# An antibody Fv at the surface of SdhE

The target is the FAD assembly factor SdhE from Gammaproteobacteria: MSEPGPRLRWQCRRGMRELDELLQGFLERGYAQLDESQRLAFERLLGTQDNLLLEYLMGRSVPKDSGTADVVAKIRHAAHS

The starting binder is an antibody Fv: VH: EVQLVESGAEVKKPGSSVKVSCKASGYTSSRYFNHWVRQAPGQGLEWMGGIVRGLEDPYYAQKFQGRVTITADESTSTAYMELSSLRSEDTAVYYCARSSFLLPFQIYVWGQGTTVTVSS VL: QSALTQPASVSGSLGQSVTISCTGTSSDFYYYDYFSWYQQHPGKAPNLMIYETPRMSGVSNRFSGSKSGNTASLTISGLQAEDEADYYCSSPYGFPLLVFGGGTKLTVL

Predicted structure:
């Protein structure tokens, strides 16, 4: 299983405490289990603006792309494990 | 303890480019963020962009996108910032700076600054 | 115009306390943490004083930071002559951007 590299760890540090806890928790508990297409979807998700990304990860909105929506569900699941 | 030593002052003409180097010496961790911050005379600090050690793609503030190129050479522990199409408004002190991997938004080490003067 | 607004100058007498404010011009700053404060003496590079709320190692306990909503505050108690400097706040603001306030010149009377 691949560990997240320094670029990805940088992208998961947004400066919003709630986002940082969700994203860094996912790097610890869920990232290693992603396949390649899911890793690419995660990288696309990290391109989302902070306010919208927070809405997704808090469950207030759902991404239209099914790949990123699946990764959001995985991140939310890892936060409650 | 790490120290950041920048290249010397430069005087440039409008329309030219400048490339500032920033060499790290002393103890250095395997992962860190190199920032570039400038300060025009009598003005405040302005973040230009940065690079994570080992990344090919740096990050830029939108204001500088297209004019700034940030690179790093891991073998020499040296980071570079190149600013093109210089104008008089680019006259400033250019700082390289470093934050830890765990605290990327807190800049705890600063270079001495490189004065770049753009005049005709 | 900076996205973080600071007063241009503040002053205080030796031994007194001053507070320097740093207010985000956008309500989005309510959600960002990790405000930091930098001290800069003339002709010198900035020096990190406070990140989030805790003081940096070696910084006097006379310096304290707080944040309420989109306003961060640096309080300096027991003012000393060497505290006379420029002070900058900073915050992340929309990855990957790091922003600085416009700076505050502290004069010790």

The site centers on a helical stretch of SdhE carrying P6, R7, R9, W10 and Q11, followed by a loop from R13 to M16. Target residues R17, D20, Q49, D50 and N51 complete it. Broadly, VH faces the helical stretch, VL faces R17, D50 and N51, and the two share the loop.

Binder residues are marked VH or VL, and unmarked residues belong to the target. Numbering is sequential along each chain, with no antibody scheme applied. All structures and outcomes here are computed rather than measured. Each variant is compared with its parent, the best design up to that point.

## Around the target loop and W10

When VL Y32D is modeled, the complex is about as stable as the parent's. In CDR-L1, the tyrosine lies against G15, M16 and D50 and hydrogen-bonds to D50. The aspartate variant docks differently, with the new residue only grazing R7. The tie therefore says little about whether aspartate could do the tyrosine's job in the original pose. The parent is kept.

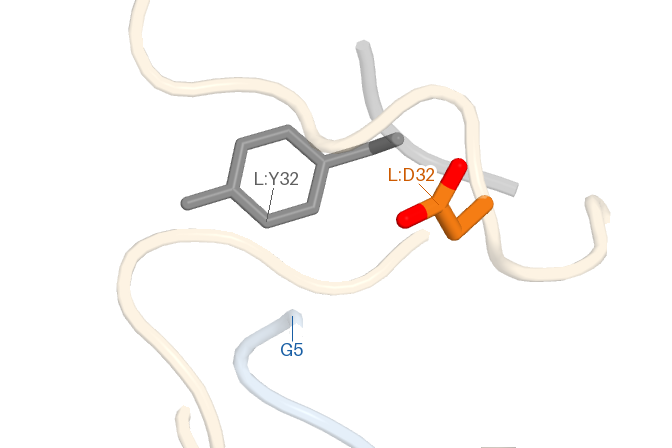
VL Y32D near target G5, with the old binder laid onto the new pose, the old side chain gray, the new one orange and the target blue. Each close-up shows one of several predicted models, with close polar atoms joined by dashes; the text follows the consensus of the predictions, so the two can differ.

When you put VH L103W into the binder, predicted affinity falls. This CDR-H3 leucine has no consistent contact with the target, yet with tryptophan the complex cannot be placed reliably. The bulky indole may disturb the CDR, whose neighboring residues do touch SdhE. Leucine stays.

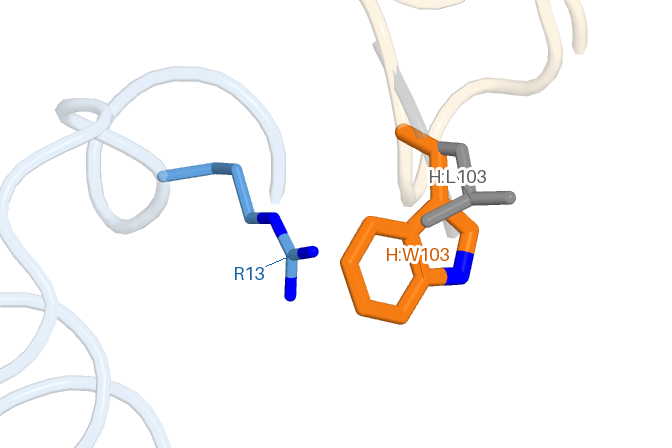
VH L103W near target R13, with the variant laid onto the parent's pose.

VH Y59W pushes predicted binding upward. The CDR-H2 tyrosine touches only W10, whereas tryptophan reaches R7, W10 and Q11. Residues three or four apart share a face of a helix, and the larger ring plausibly covers more of that face. This variant becomes the parent.

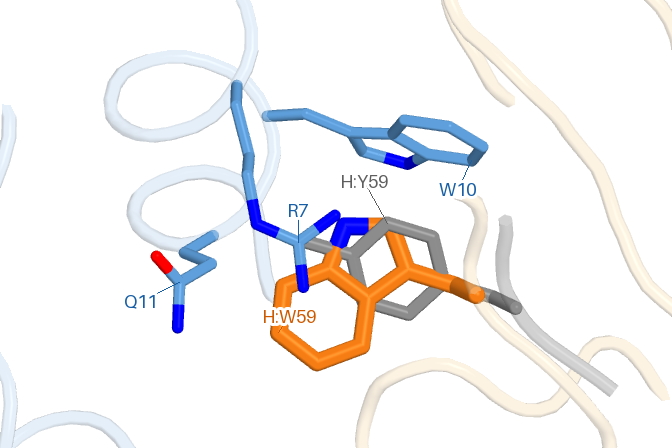
VH Y59W with target R7, W10 and Q11.

Following VH F105Y, the binder is expected to hold the target less tightly. The CDR-H3 phenylalanine rests against R13, R14 and G15. Tyrosine keeps the last two contacts but trades packing against R13 for a hydrogen bond to its backbone. A hydroxyl must shed water to enter an interface, and the new bond may not repay that cost. Phenylalanine is retained.

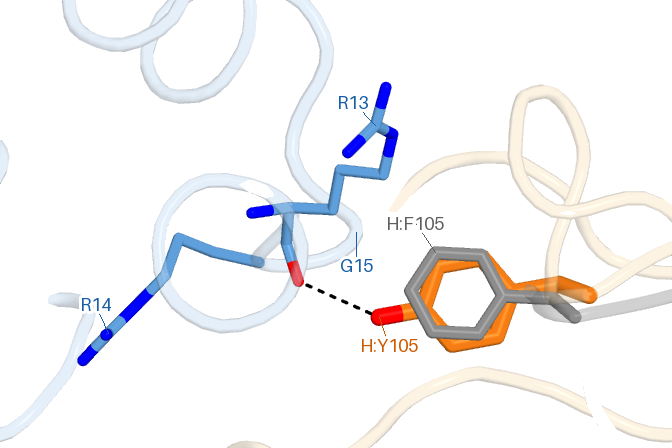
VH F105Y with target R13, R14 and G15.

As for VL Y32L, the prediction is far looser binding. No reliable pose emerges, so there are no new contacts to inspect. Leucine lacks the flat ring and hydroxyl with which tyrosine engages G15, M16 and D50, and unlike aspartate it apparently finds no alternative arrangement. The substitution is dropped.

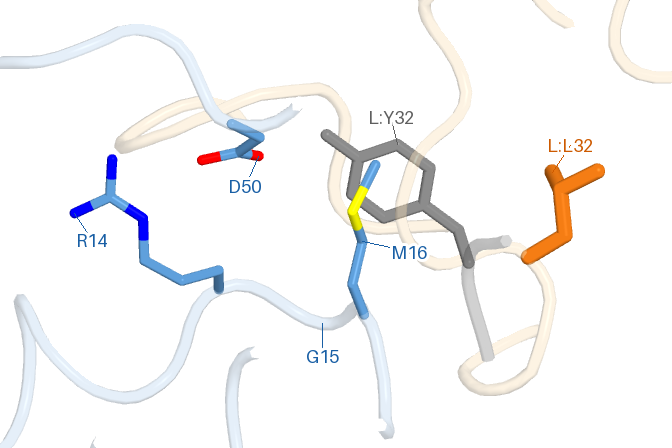
VL Y32L laid onto the parent's pose, with target R14, G15, M16 and D50.

## The VH edge near P6

Once VH L55Y is introduced, the modeled interaction weakens. In the parent, this CDR-H2 leucine touches both P6 and R7, while tyrosine touches only P6. The branched side chain seems to fit here better than a longer, rigid ring, and it stays.

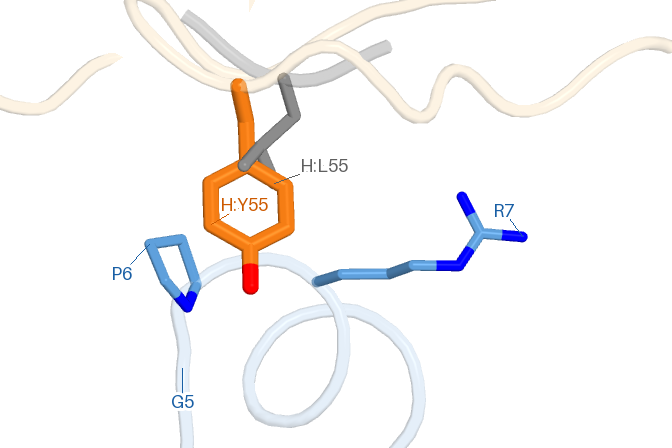
VH L55Y with target G5, P6 and R7.

When VH R31M is modeled, the complex is stabilized. The CDR-H1 arginine lies against P6, whereas methionine settles on W10. VH F101 also gains packing against W10 and R13 and a backbone hydrogen bond to R13. In exchange, VH D57 loses a salt bridge with R7, and VH W59 loses touch with W10 and Q11. A neutral, flexible side chain may suit this arginine-rich helix better than another positive charge, though so much shifts that no single contact explains the gain. This variant is the new parent.

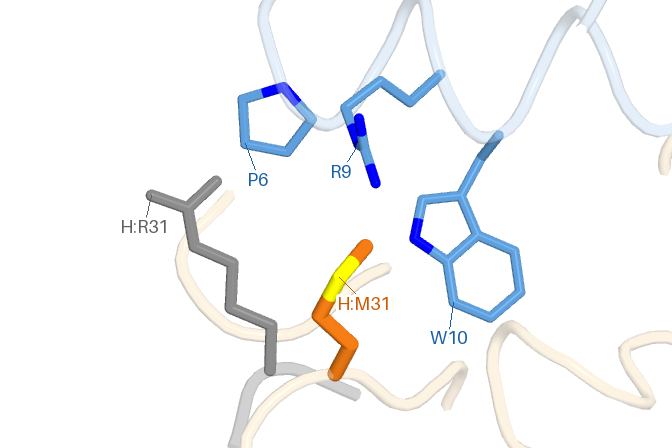
VH R31M with target P6, R9 and W10.

## VL beside G15 and D50

When you put VL Y34K into the binder, computed affinity falls. The CDR-L1 tyrosine contacts G15 and R17 in the parent. Lysine keeps only G15, and VH M31 loses its contact with W10. Replacing a ring with a positive charge near R17 probably costs packing and adds repulsion. Tyrosine is kept.

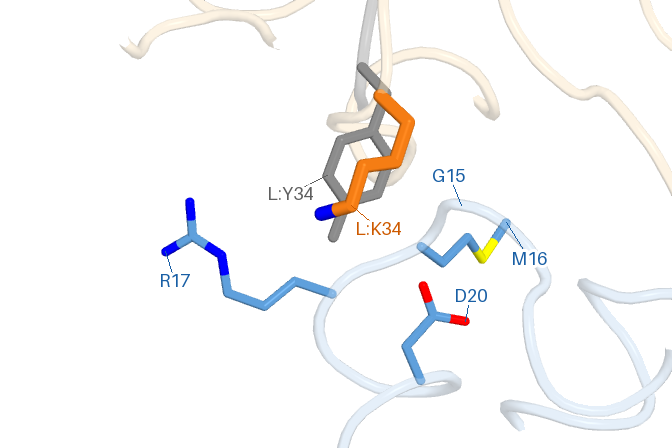
VL Y34K with target G15, M16, R17 and D20.

VL P92Y pushes predicted binding sharply downward. The CDR-L3 proline sits against G15, while tyrosine meets R14 instead. Across the interface, VH L55 loses P6 and VH F101 loses its backbone hydrogen bond to R13. Glycine allows a very close approach, so a large ring here may pry the partners apart, and losing proline may also loosen the CDR. The parent stands.

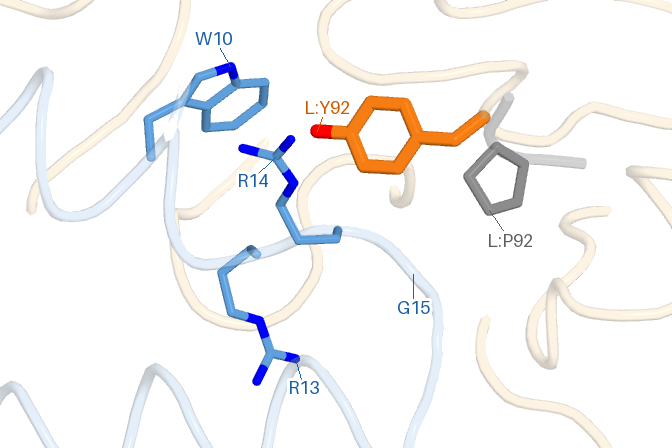
VL P92Y with target W10, R13, R14 and G15.

Following VL G94N, the binder is predicted to bind more tightly. The CDR-L3 glycine only brushes D50, whereas asparagine makes a backbone hydrogen bond to it. VH W59 regains W10 and Q11, VH M31 moves from W10 to P6, and VH F101 stops packing against R13. Since the new bond involves backbone, asparagine may help by steadying a loop that glycine leaves flexible. The substitution is carried forward.

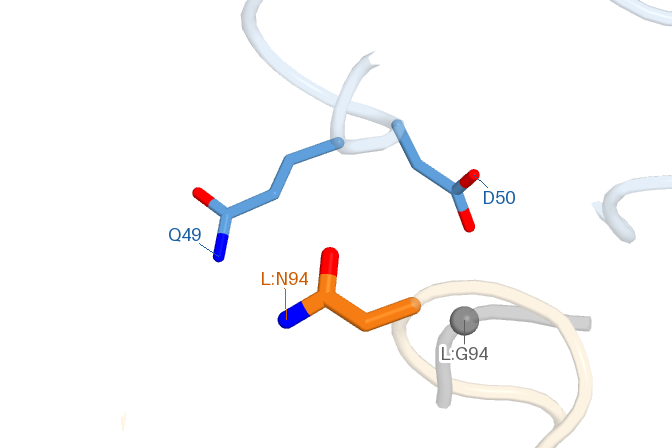
VL G94N with target Q49 and D50.

## Aromatic side chains across the site

For the reversion VH W59Y, the prediction is looser binding. Tryptophan's packing against R7, W10 and Q11 gives way to a hydrogen bond to W10. VH D57 also loses its hold on R7, and VH F101 loses R9. New contacts appear (VH L55 with W10, VL Y31 with L54, and a salt bridge from VL D33 to R17), but they apparently do not compensate. Tryptophan is preferred in this background too, and it remains.

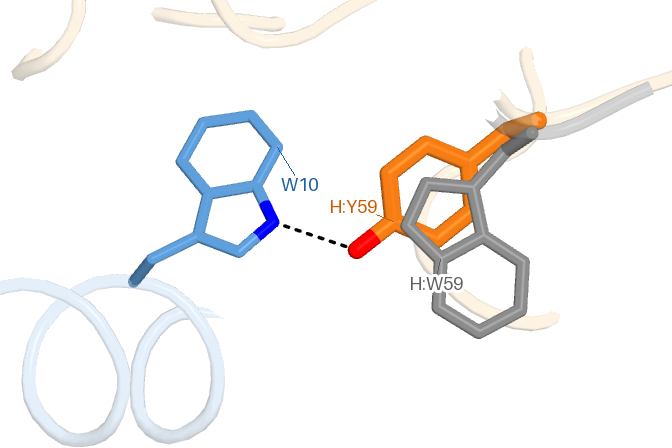
VH W59Y with target W10, the old binder laid onto the new pose.

Once VL Y32F is introduced, the computed interaction weakens. Phenylalanine still lies against G15 and M16, but both the packing and the hydrogen bond with D50 disappear. Around R17, VL D33 swaps a hydrogen bond to the backbone for a salt bridge, and VL E52 loses its salt bridge. Only the hydroxyl has been removed, which suggests that it helps anchor this pose. Tyrosine stays.

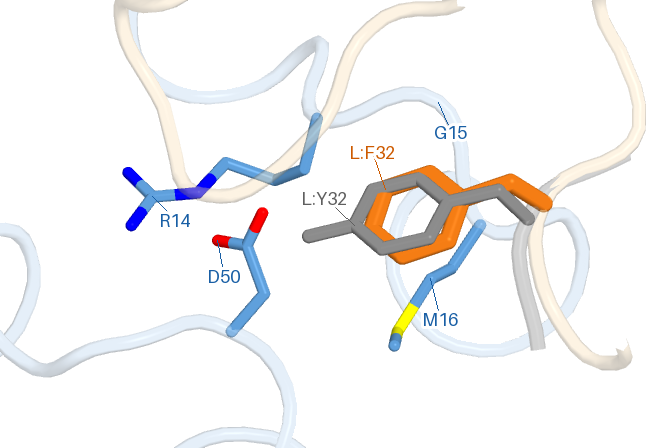
VL Y32F with target R14, G15, M16 and D50.

When VH F101W is modeled, the stability of the complex is essentially unaffected. This CDR-H3 residue shifts its packing from R9 and W10 to P6 and R9, keeping its backbone hydrogen bond to R13. It looks like an even trade, and the parent keeps phenylalanine.

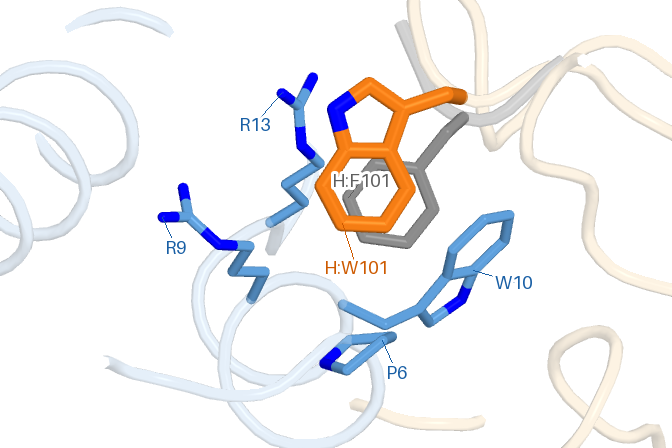
VH F101W with target P6, R9, W10 and R13.

## CDR-H2 and CDR-L3

When you put VH E56Q into the binder, predicted affinity holds about level. Neither glutamate nor glutamine makes a lasting target contact from this CDR-H2 position, so the charge probably lies too far from the target's arginines to matter much. The parent is unchanged.

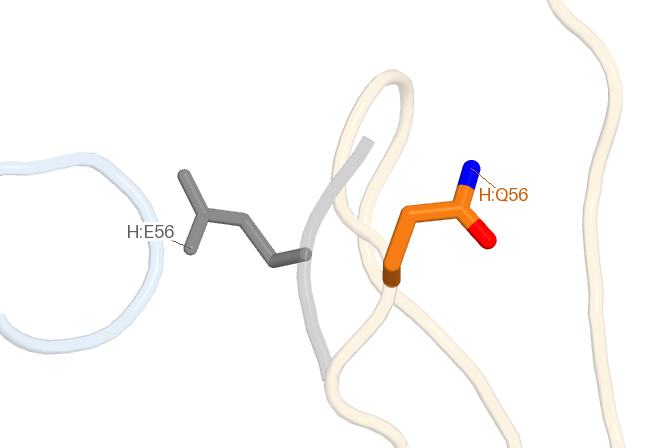
VH E56Q, with the old binder laid onto the new pose and no target residue close enough to draw.

VL L97V leaves predicted binding roughly where it is. Neither side chain at this CDR-L3 position consistently reaches SdhE. Elsewhere, VH F101 gains packing against R13 while VH W59 loses W10, changes that may offset each other. Leucine is retained.

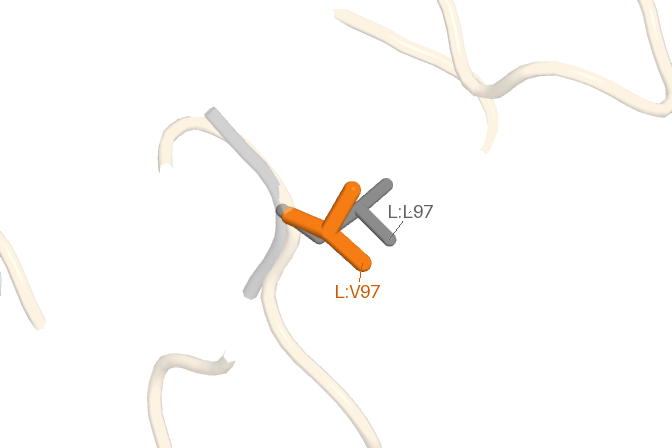
VL L97V, with no target residue close enough to draw.

## The whole interface

The best design is VH R31M + VH Y59W + VL G94N. It is predicted to bind far better than the start, and its interface is modeled with confidence.

Its sequence is: VH: EVQLVESGAEVKKPGSSVKVSCKASGYTSSMYFNHWVRQAPGQGLEWMGGIVRGLEDPWYAQKFQGRVTITADESTSTAYMELSSLRSEDTAVYYCARSSFLLPFQIYVWGQGTTVTVSS VL: QSALTQPASVSGSLGQSVTISCTGTSSDFYYYDYFSWYQQHPGKAPNLMIYETPRMSGVSNRFSGSKSGNTASLTISGLQAEDEADYYCSSPYNFPLLVFGGGTKLTVL

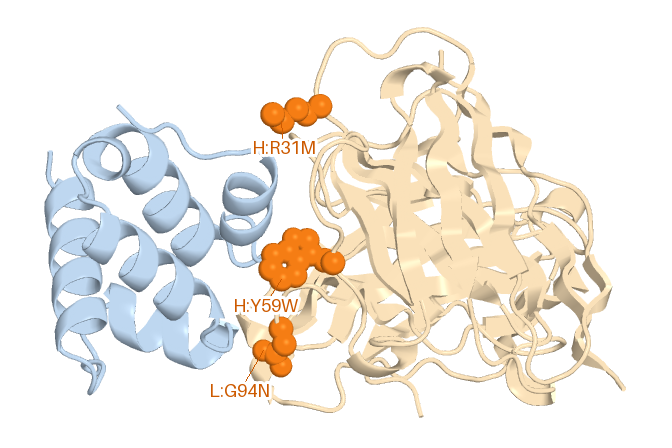
The final complex, with the target pale blue, the binder pale orange and the side chains that differ from the start as orange spheres.

Along the target helix, the predictions favor broad, largely nonpolar cover: tryptophan at VH 59 across R7, W10 and Q11, methionine over arginine at VH 31, and either phenylalanine or tryptophan at VH 101. VH F33, VH V52, VH P104 and VL F95 also surround W10, though no variant tests them.

At the target loop, they favor phenylalanine at VH 105, compact proline at VL 92 and tyrosine over lysine at VL 34. Beyond it the contacts turn polar. Tyrosine at VL 32 and asparagine at VL 94 provide hydrogen bonds to D50, while the untested acidic residues VL D33 and VL E52 meet R17.

The changes to avoid, by these predictions, are added bulk at VL 92, VH 55 or VH 103, a positive charge at VL 34, and a purely nonpolar replacement at VL 32. Hydroxyls need judging site by site: the one at VL 32 is favored, while one at VH 105 is disfavored even though it forms a hydrogen bond.